Designing a Minibinder for a Pseudoalteromonas Cyclophilin-like Protein

A loop tryptophan, with its broad ring and hydrogen-bonding NH, is the most distinctive residue of this site on a cyclophilin-like domain-containing protein from Pseudoalteromonas. All structures here are computer models, and all effects on binding are predicted from them, not measured.

Target sequence: MHISLTIGETALTGTLLDTPAARDFYAQLPLQVSLSDFAQAEKIADLPKELSLSEAAAGCAGEPGDIAYYAPWGNLAIFYRHTAYAIGLVKLGALTGDLSALLAADGDTMCIRAQ

Starting binder, 94 residues: GNKTIVAKGGSENDIEEAIEEQIEAEAKKQLIKAGFDIEIQVNARKDKNGKTLIAAAVIPNYEKDRDRIREIVKDVVEDFGFEFAAFRAVQAPQ

Each candidate makes one substitution in the binder and is compared with the working design, the best version so far.

Problem: What does L53->F do in the binder's second strand?

Solution: The candidate is predicted to bind worse. Leucine only grazes target W73, and the phenylalanine version cannot be placed reliably, so contacts offer no explanation. Leucine stays.

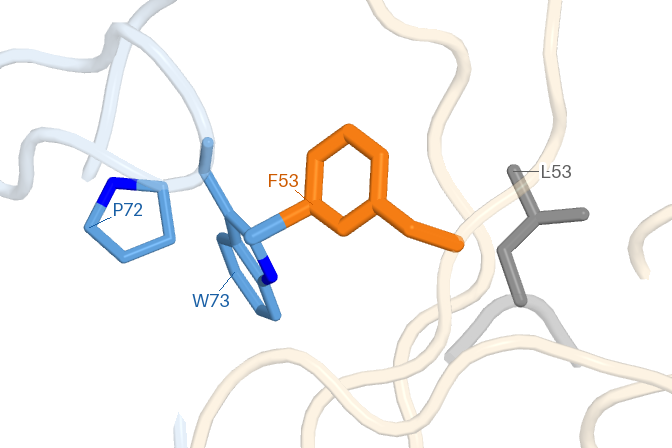
L53->F near target P72 and W73, with the old side chain gray, the new one orange and target residues blue. Here and below, any dashes link polar atoms that lie close in one sampled model; the text goes by what most predictions agree on, which may be fewer bonds.

Problem: How does R88->Y, in the third strand, fare?

Solution: It is predicted to bind far better and becomes the working design. Arginine forms a salt bridge with target E50 and lies against target L53, A71 and P72. Tyrosine gives up the bridge, keeps the packing and adds target G88, while binder I59 and P93 lose touch with target A58. A flat ring probably suits this largely nonpolar patch better than a flexible, charged chain.

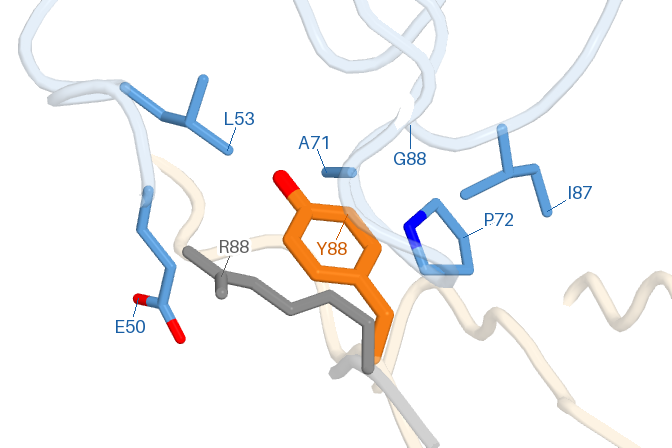
R88->Y among target E50, L53, A71, P72 and G88.

Problem: What follows from I40->K in the first strand?

Solution: Predicted binding is far worse, so isoleucine remains. It has only marginal contact with target I87, and lysine yields no dependable model of the complex. The branched, nonpolar side chain may support the binder's own fold.

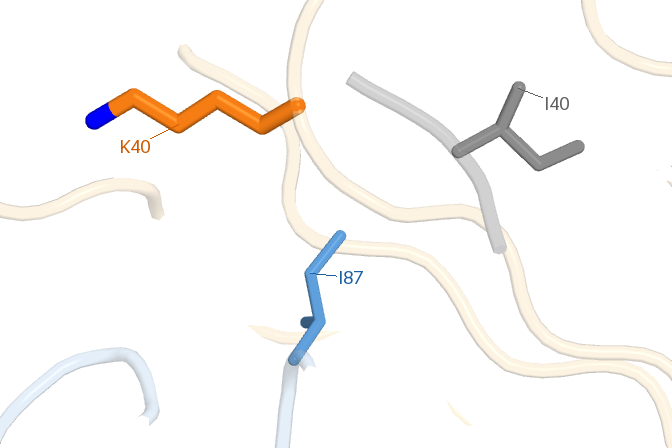
I40->K laid onto the earlier design's pose, near target I87.

Problem: Does N43->L, also in the first strand, help or hurt?

Solution: This candidate is predicted to bind far worse and is dropped. Asparagine rests against target Y70 and W73 and hydrogen-bonds to the latter. Leucine's side chain cannot make that bond, a plausible cause, although its placement is uncertain.

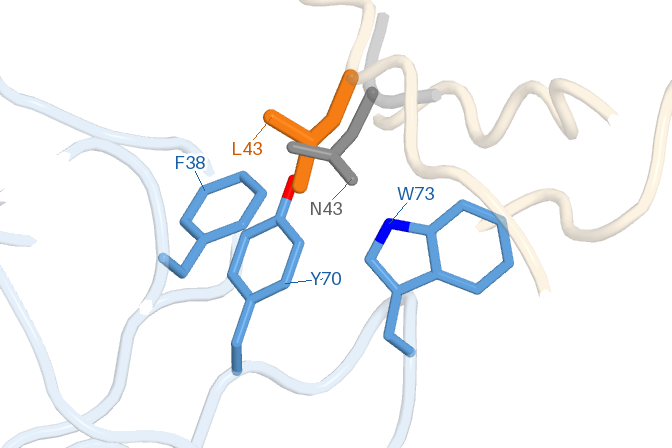
N43->L beside target F38, Y70 and W73.

Problem: What happens with A86->F in the binder's third strand?

Solution: Much worse binding is predicted, and alanine stays. Its methyl group sits against target W73, whereas phenylalanine only skims target P72 and W73. Binder A85 also leaves that tryptophan, and binder R45 loses a salt bridge to target D46. The bulky ring seems to push the surfaces apart.

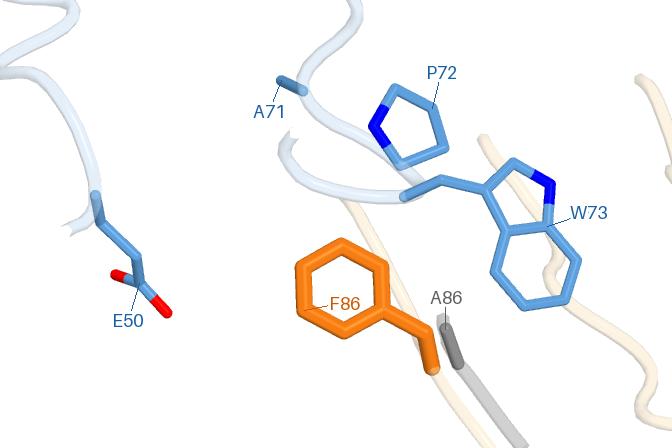
A86->F near target E50, A71, P72 and W73.

Problem: What is the effect of E16->R in the first helix?

Solution: The candidate is predicted to bind far better and is carried forward. Glutamate has no lasting contact with the target, but arginine reaches target F38. Its long chain and flat, positive tip are good partners for an aromatic ring, which may explain the gain.

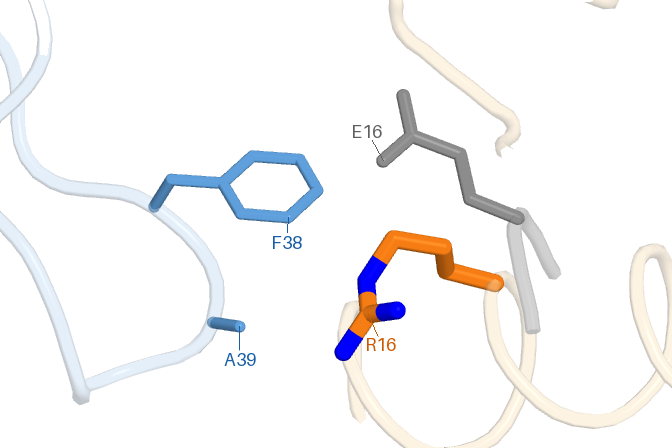
E16->R beside target F38 and A39.

Problem: How does I54->F, in the second strand, compare?

Solution: Predicted binding is about the same, so isoleucine is kept. Either side chain merely brushes target W73. Neighbouring binder A55 gains contact with target P72, to no evident benefit.

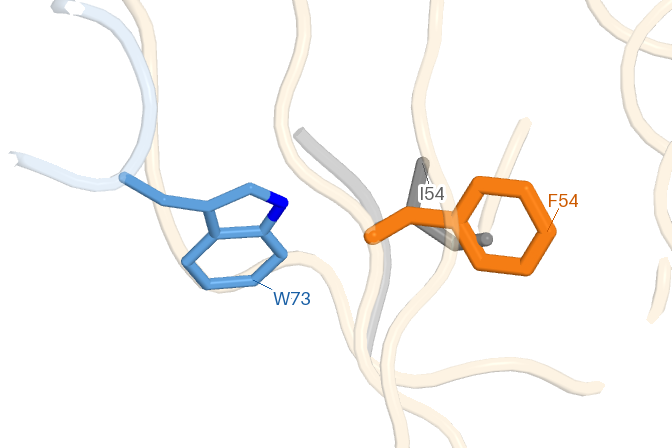
I54->F near target W73.

Problem: What does R16->L do in the first helix?

Solution: With leucine, the design is predicted to bind worse. Arginine's contact with target F38 disappears and nothing steady replaces it. Since glutamate also misses that ring, reach or positive charge probably matters more than greasiness. Arginine stays.

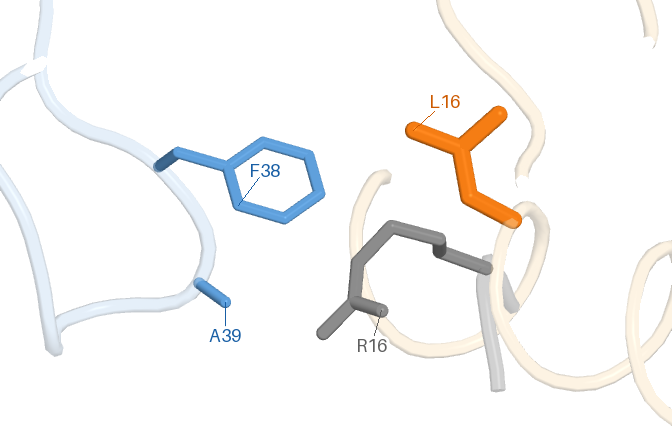
R16->L beside target F38 and A39.

Problem: How does N43->M fare in the first strand?

Solution: It is predicted to bind far worse, and asparagine remains. Methionine touches target F38, Y70 and W73, but the hydrogen bond to W73 is gone, as is binder A86's contact with that ring. Together with the leucine result, this suggests that nonpolar packing cannot replace the small polar side chain.

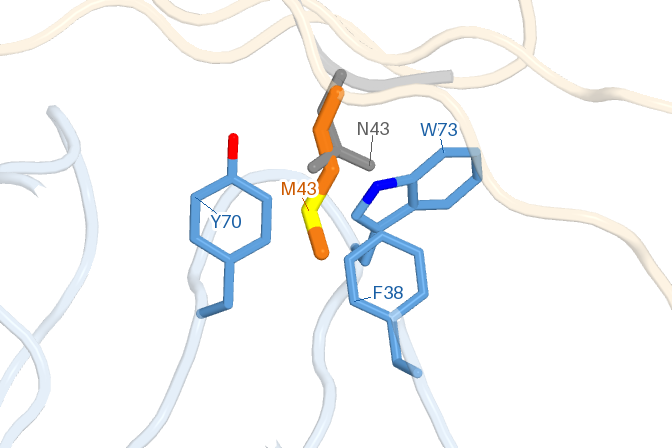
N43->M among target F38, Y70 and W73.

Problem: What comes of A44->F, next along that strand?

Solution: The prediction is far worse binding, so the candidate is set aside. Both residues hardly reach target F38, but their surroundings differ. Binder N43 trades its bond to target W73 and its packing against target Y70 for a hydrogen bond to Y70, and binder R45 loses its bond to target N75. Binder I54 and A56 gain contacts with target W73 and I87 respectively, apparently too little to offset the rearrangement.

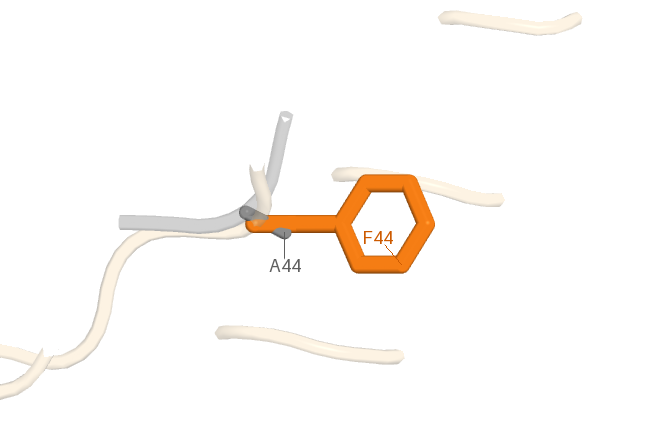
A44->F, with no target residue close enough to draw.

Problem: Does R45->W in the first strand change the picture?

Solution: The candidate is predicted to bind much worse. Arginine, which stays, leans on target W73 and hydrogen-bonds to target N75. Tryptophan gives no trustworthy arrangement, perhaps because its rigid ring cannot fill both roles.

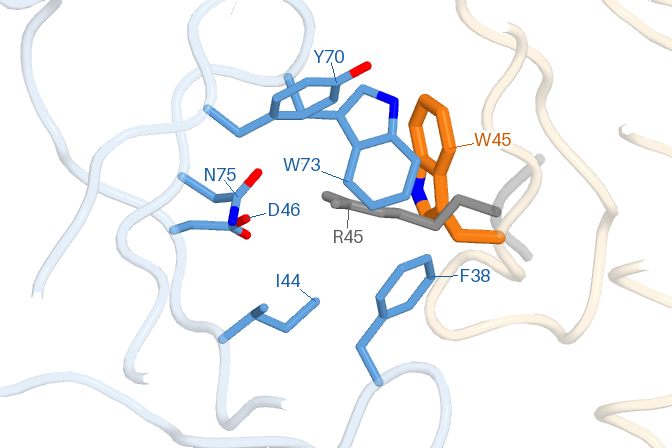
R45->W near target F38, D46, W73 and N75.

Problem: What does A55->L do in the second strand?

Solution: Binding is predicted to be far worse, and alanine is retained. Leucine keeps the contact with target W73 and adds target P72, while binder R16 and R45 pick up target A39 and F38 respectively. However, binder N43 parts from target Y70, and binder A85 from W73. The added bulk probably disturbs a close fit around the tryptophan.

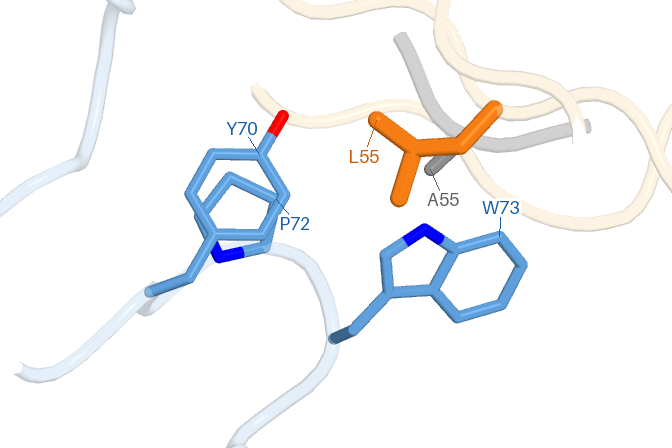
A55->L beside target Y70, P72 and W73.

Problem: What is the result of Q41->N in the first strand?

Solution: This version is predicted to bind better and becomes the working design. Glutamine hydrogen-bonds to the backbone of target Y85 and I87 and touches target A86 and I87. Asparagine keeps only the bond and packing with I87, while binder I59 regains target A58. The shorter amide may let the surfaces settle closer.

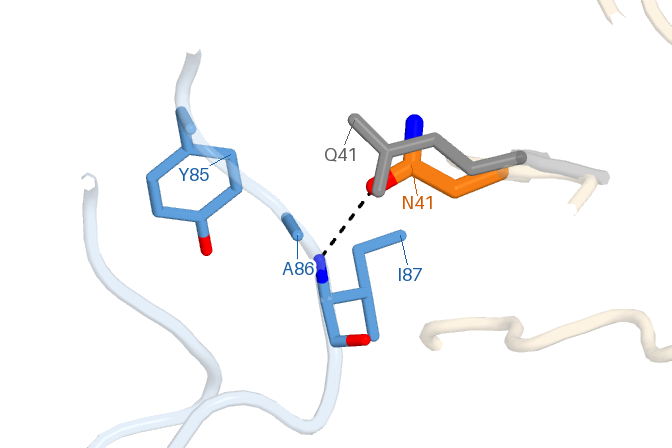
Q41->N alongside target Y85, A86 and I87.

Problem: How does L53->M fare in the binder's second strand?

Solution: Worse binding is predicted, so leucine stays. It now rests against target W73, as methionine does, but the substitution separates binder I59 from target A58. Given the phenylalanine result too, leucine's compact, branched shape may fit best.

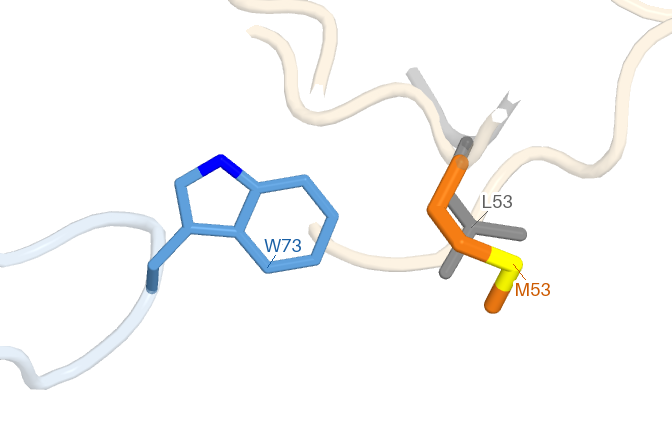
L53->M beside target W73.

Problem: What happens with A44->V in the first strand?

Solution: The candidate is predicted to bind worse and is not kept. Valine, like alanine, scarcely meets target F38, so contacts do not explain the result. The larger penalty for phenylalanine suggests that room is limited here.

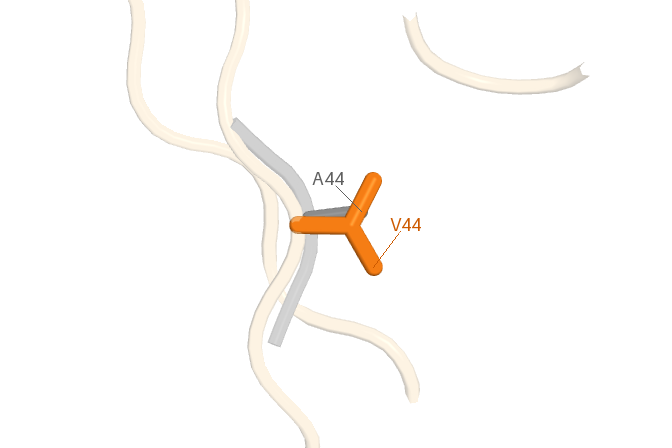
A44->V, with no target residue near enough to show.

Problem: Does V90->L, in a binder loop, help or hurt?

Solution: Leucine is predicted to make binding far worse. Both side chains meet target A58, but with leucine, binder I59 loses its own contact there. The longer chain may crowd this shared spot. Valine remains.

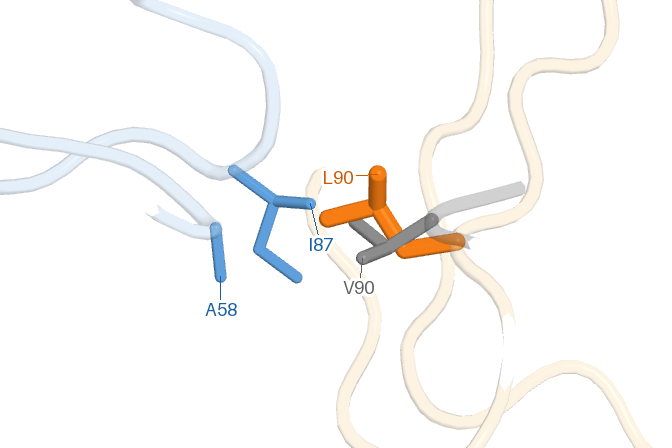
V90->L near target A58 and I87.

Problem: What follows from A85->L in the loop before the third strand?

Solution: It is predicted to bind worse, leaving alanine in place. Both residues lie against target W73, and the contacts reveal no clear cause.

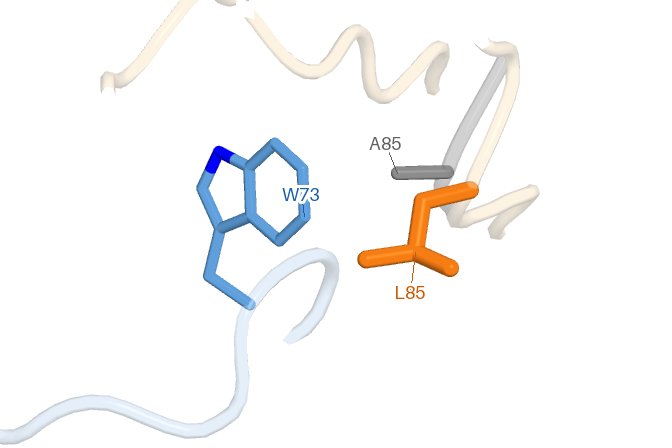
A85->L next to target W73.

Problem: How does the loop substitution I59->Y compare?

Solution: Predicted binding is worse, so isoleucine is kept. Tyrosine preserves the contacts with target A58 and I87, and binder N43 gains packing against target W73. No lost contact explains the result, though an aliphatic side chain may better match these aliphatic partners.

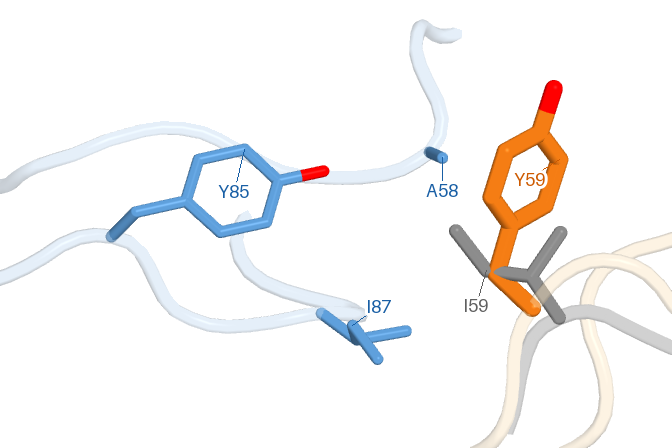
I59->Y near target A58, Y85 and I87.

Problem: What does A57->L do in the second strand?

Solution: This candidate is predicted to bind far worse. Alanine nestles against target I87, whereas leucine leaves the binder without a reliable placement, possibly for lack of space. Alanine stays.

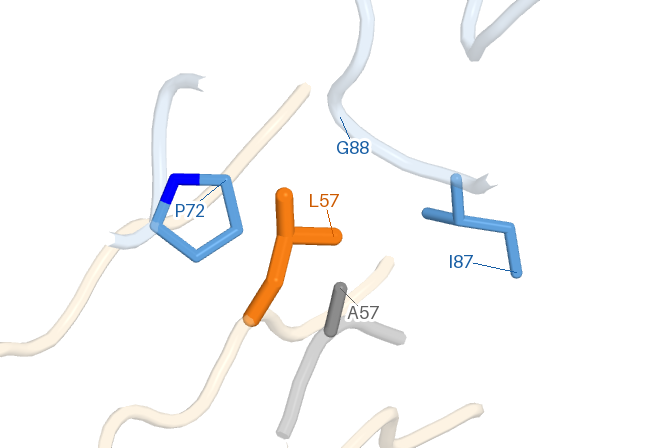
A57->L beside target P72, I87 and G88.

The best design overall carries R88->Y, E16->R and Q41->N. It is predicted to bind far better than the start, and its interface is modelled with confidence.

Final sequence: GNKTIVAKGGSENDIREAIEEQIEAEAKKQLIKAGFDIEINVNARKDKNGKTLIAAAVIPNYEKDRDRIREIVKDVVEDFGFEFAAFYAVQAPQ

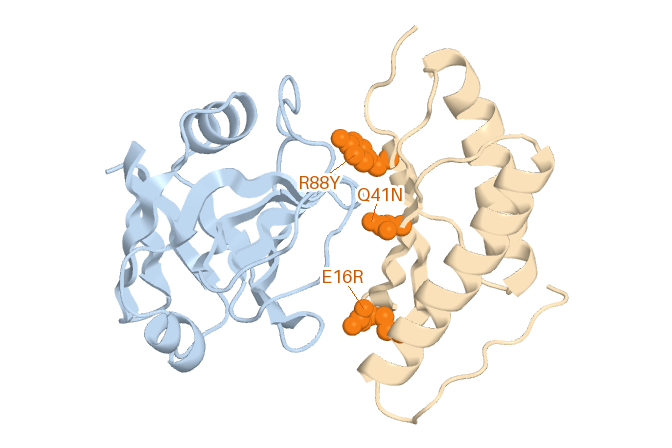
The whole final complex, with the target pale blue, the binder pale orange and side chains that differ from the start as orange spheres.

The predictions favor a close fit around target W73. The binder supplies small alanines at 55, 85 and 86, leucine at 53, arginine at 45 and a hydrogen-bonding asparagine at 43. Near target I87 and A58, they favor a short amide at binder position 41, bonded to the target backbone, and the modest nonpolar side chains of binder A57, I59 and V90.

Large side chains are favored where they have a suitable partner: binder Y88 against target L53, A71, P72 and G88, and binder R16 against target F38. On the same helix as R16, binder N13 hydrogen-bonds to the backbone of target A39.

The predictions argue against enlarging the binder's alanines at 44, 55, 57, 85 and 86, adding bulk at 59 or 90, making position 43 nonpolar or putting lysine at 40. At this site, fit appears to matter more than simply touching more of the target.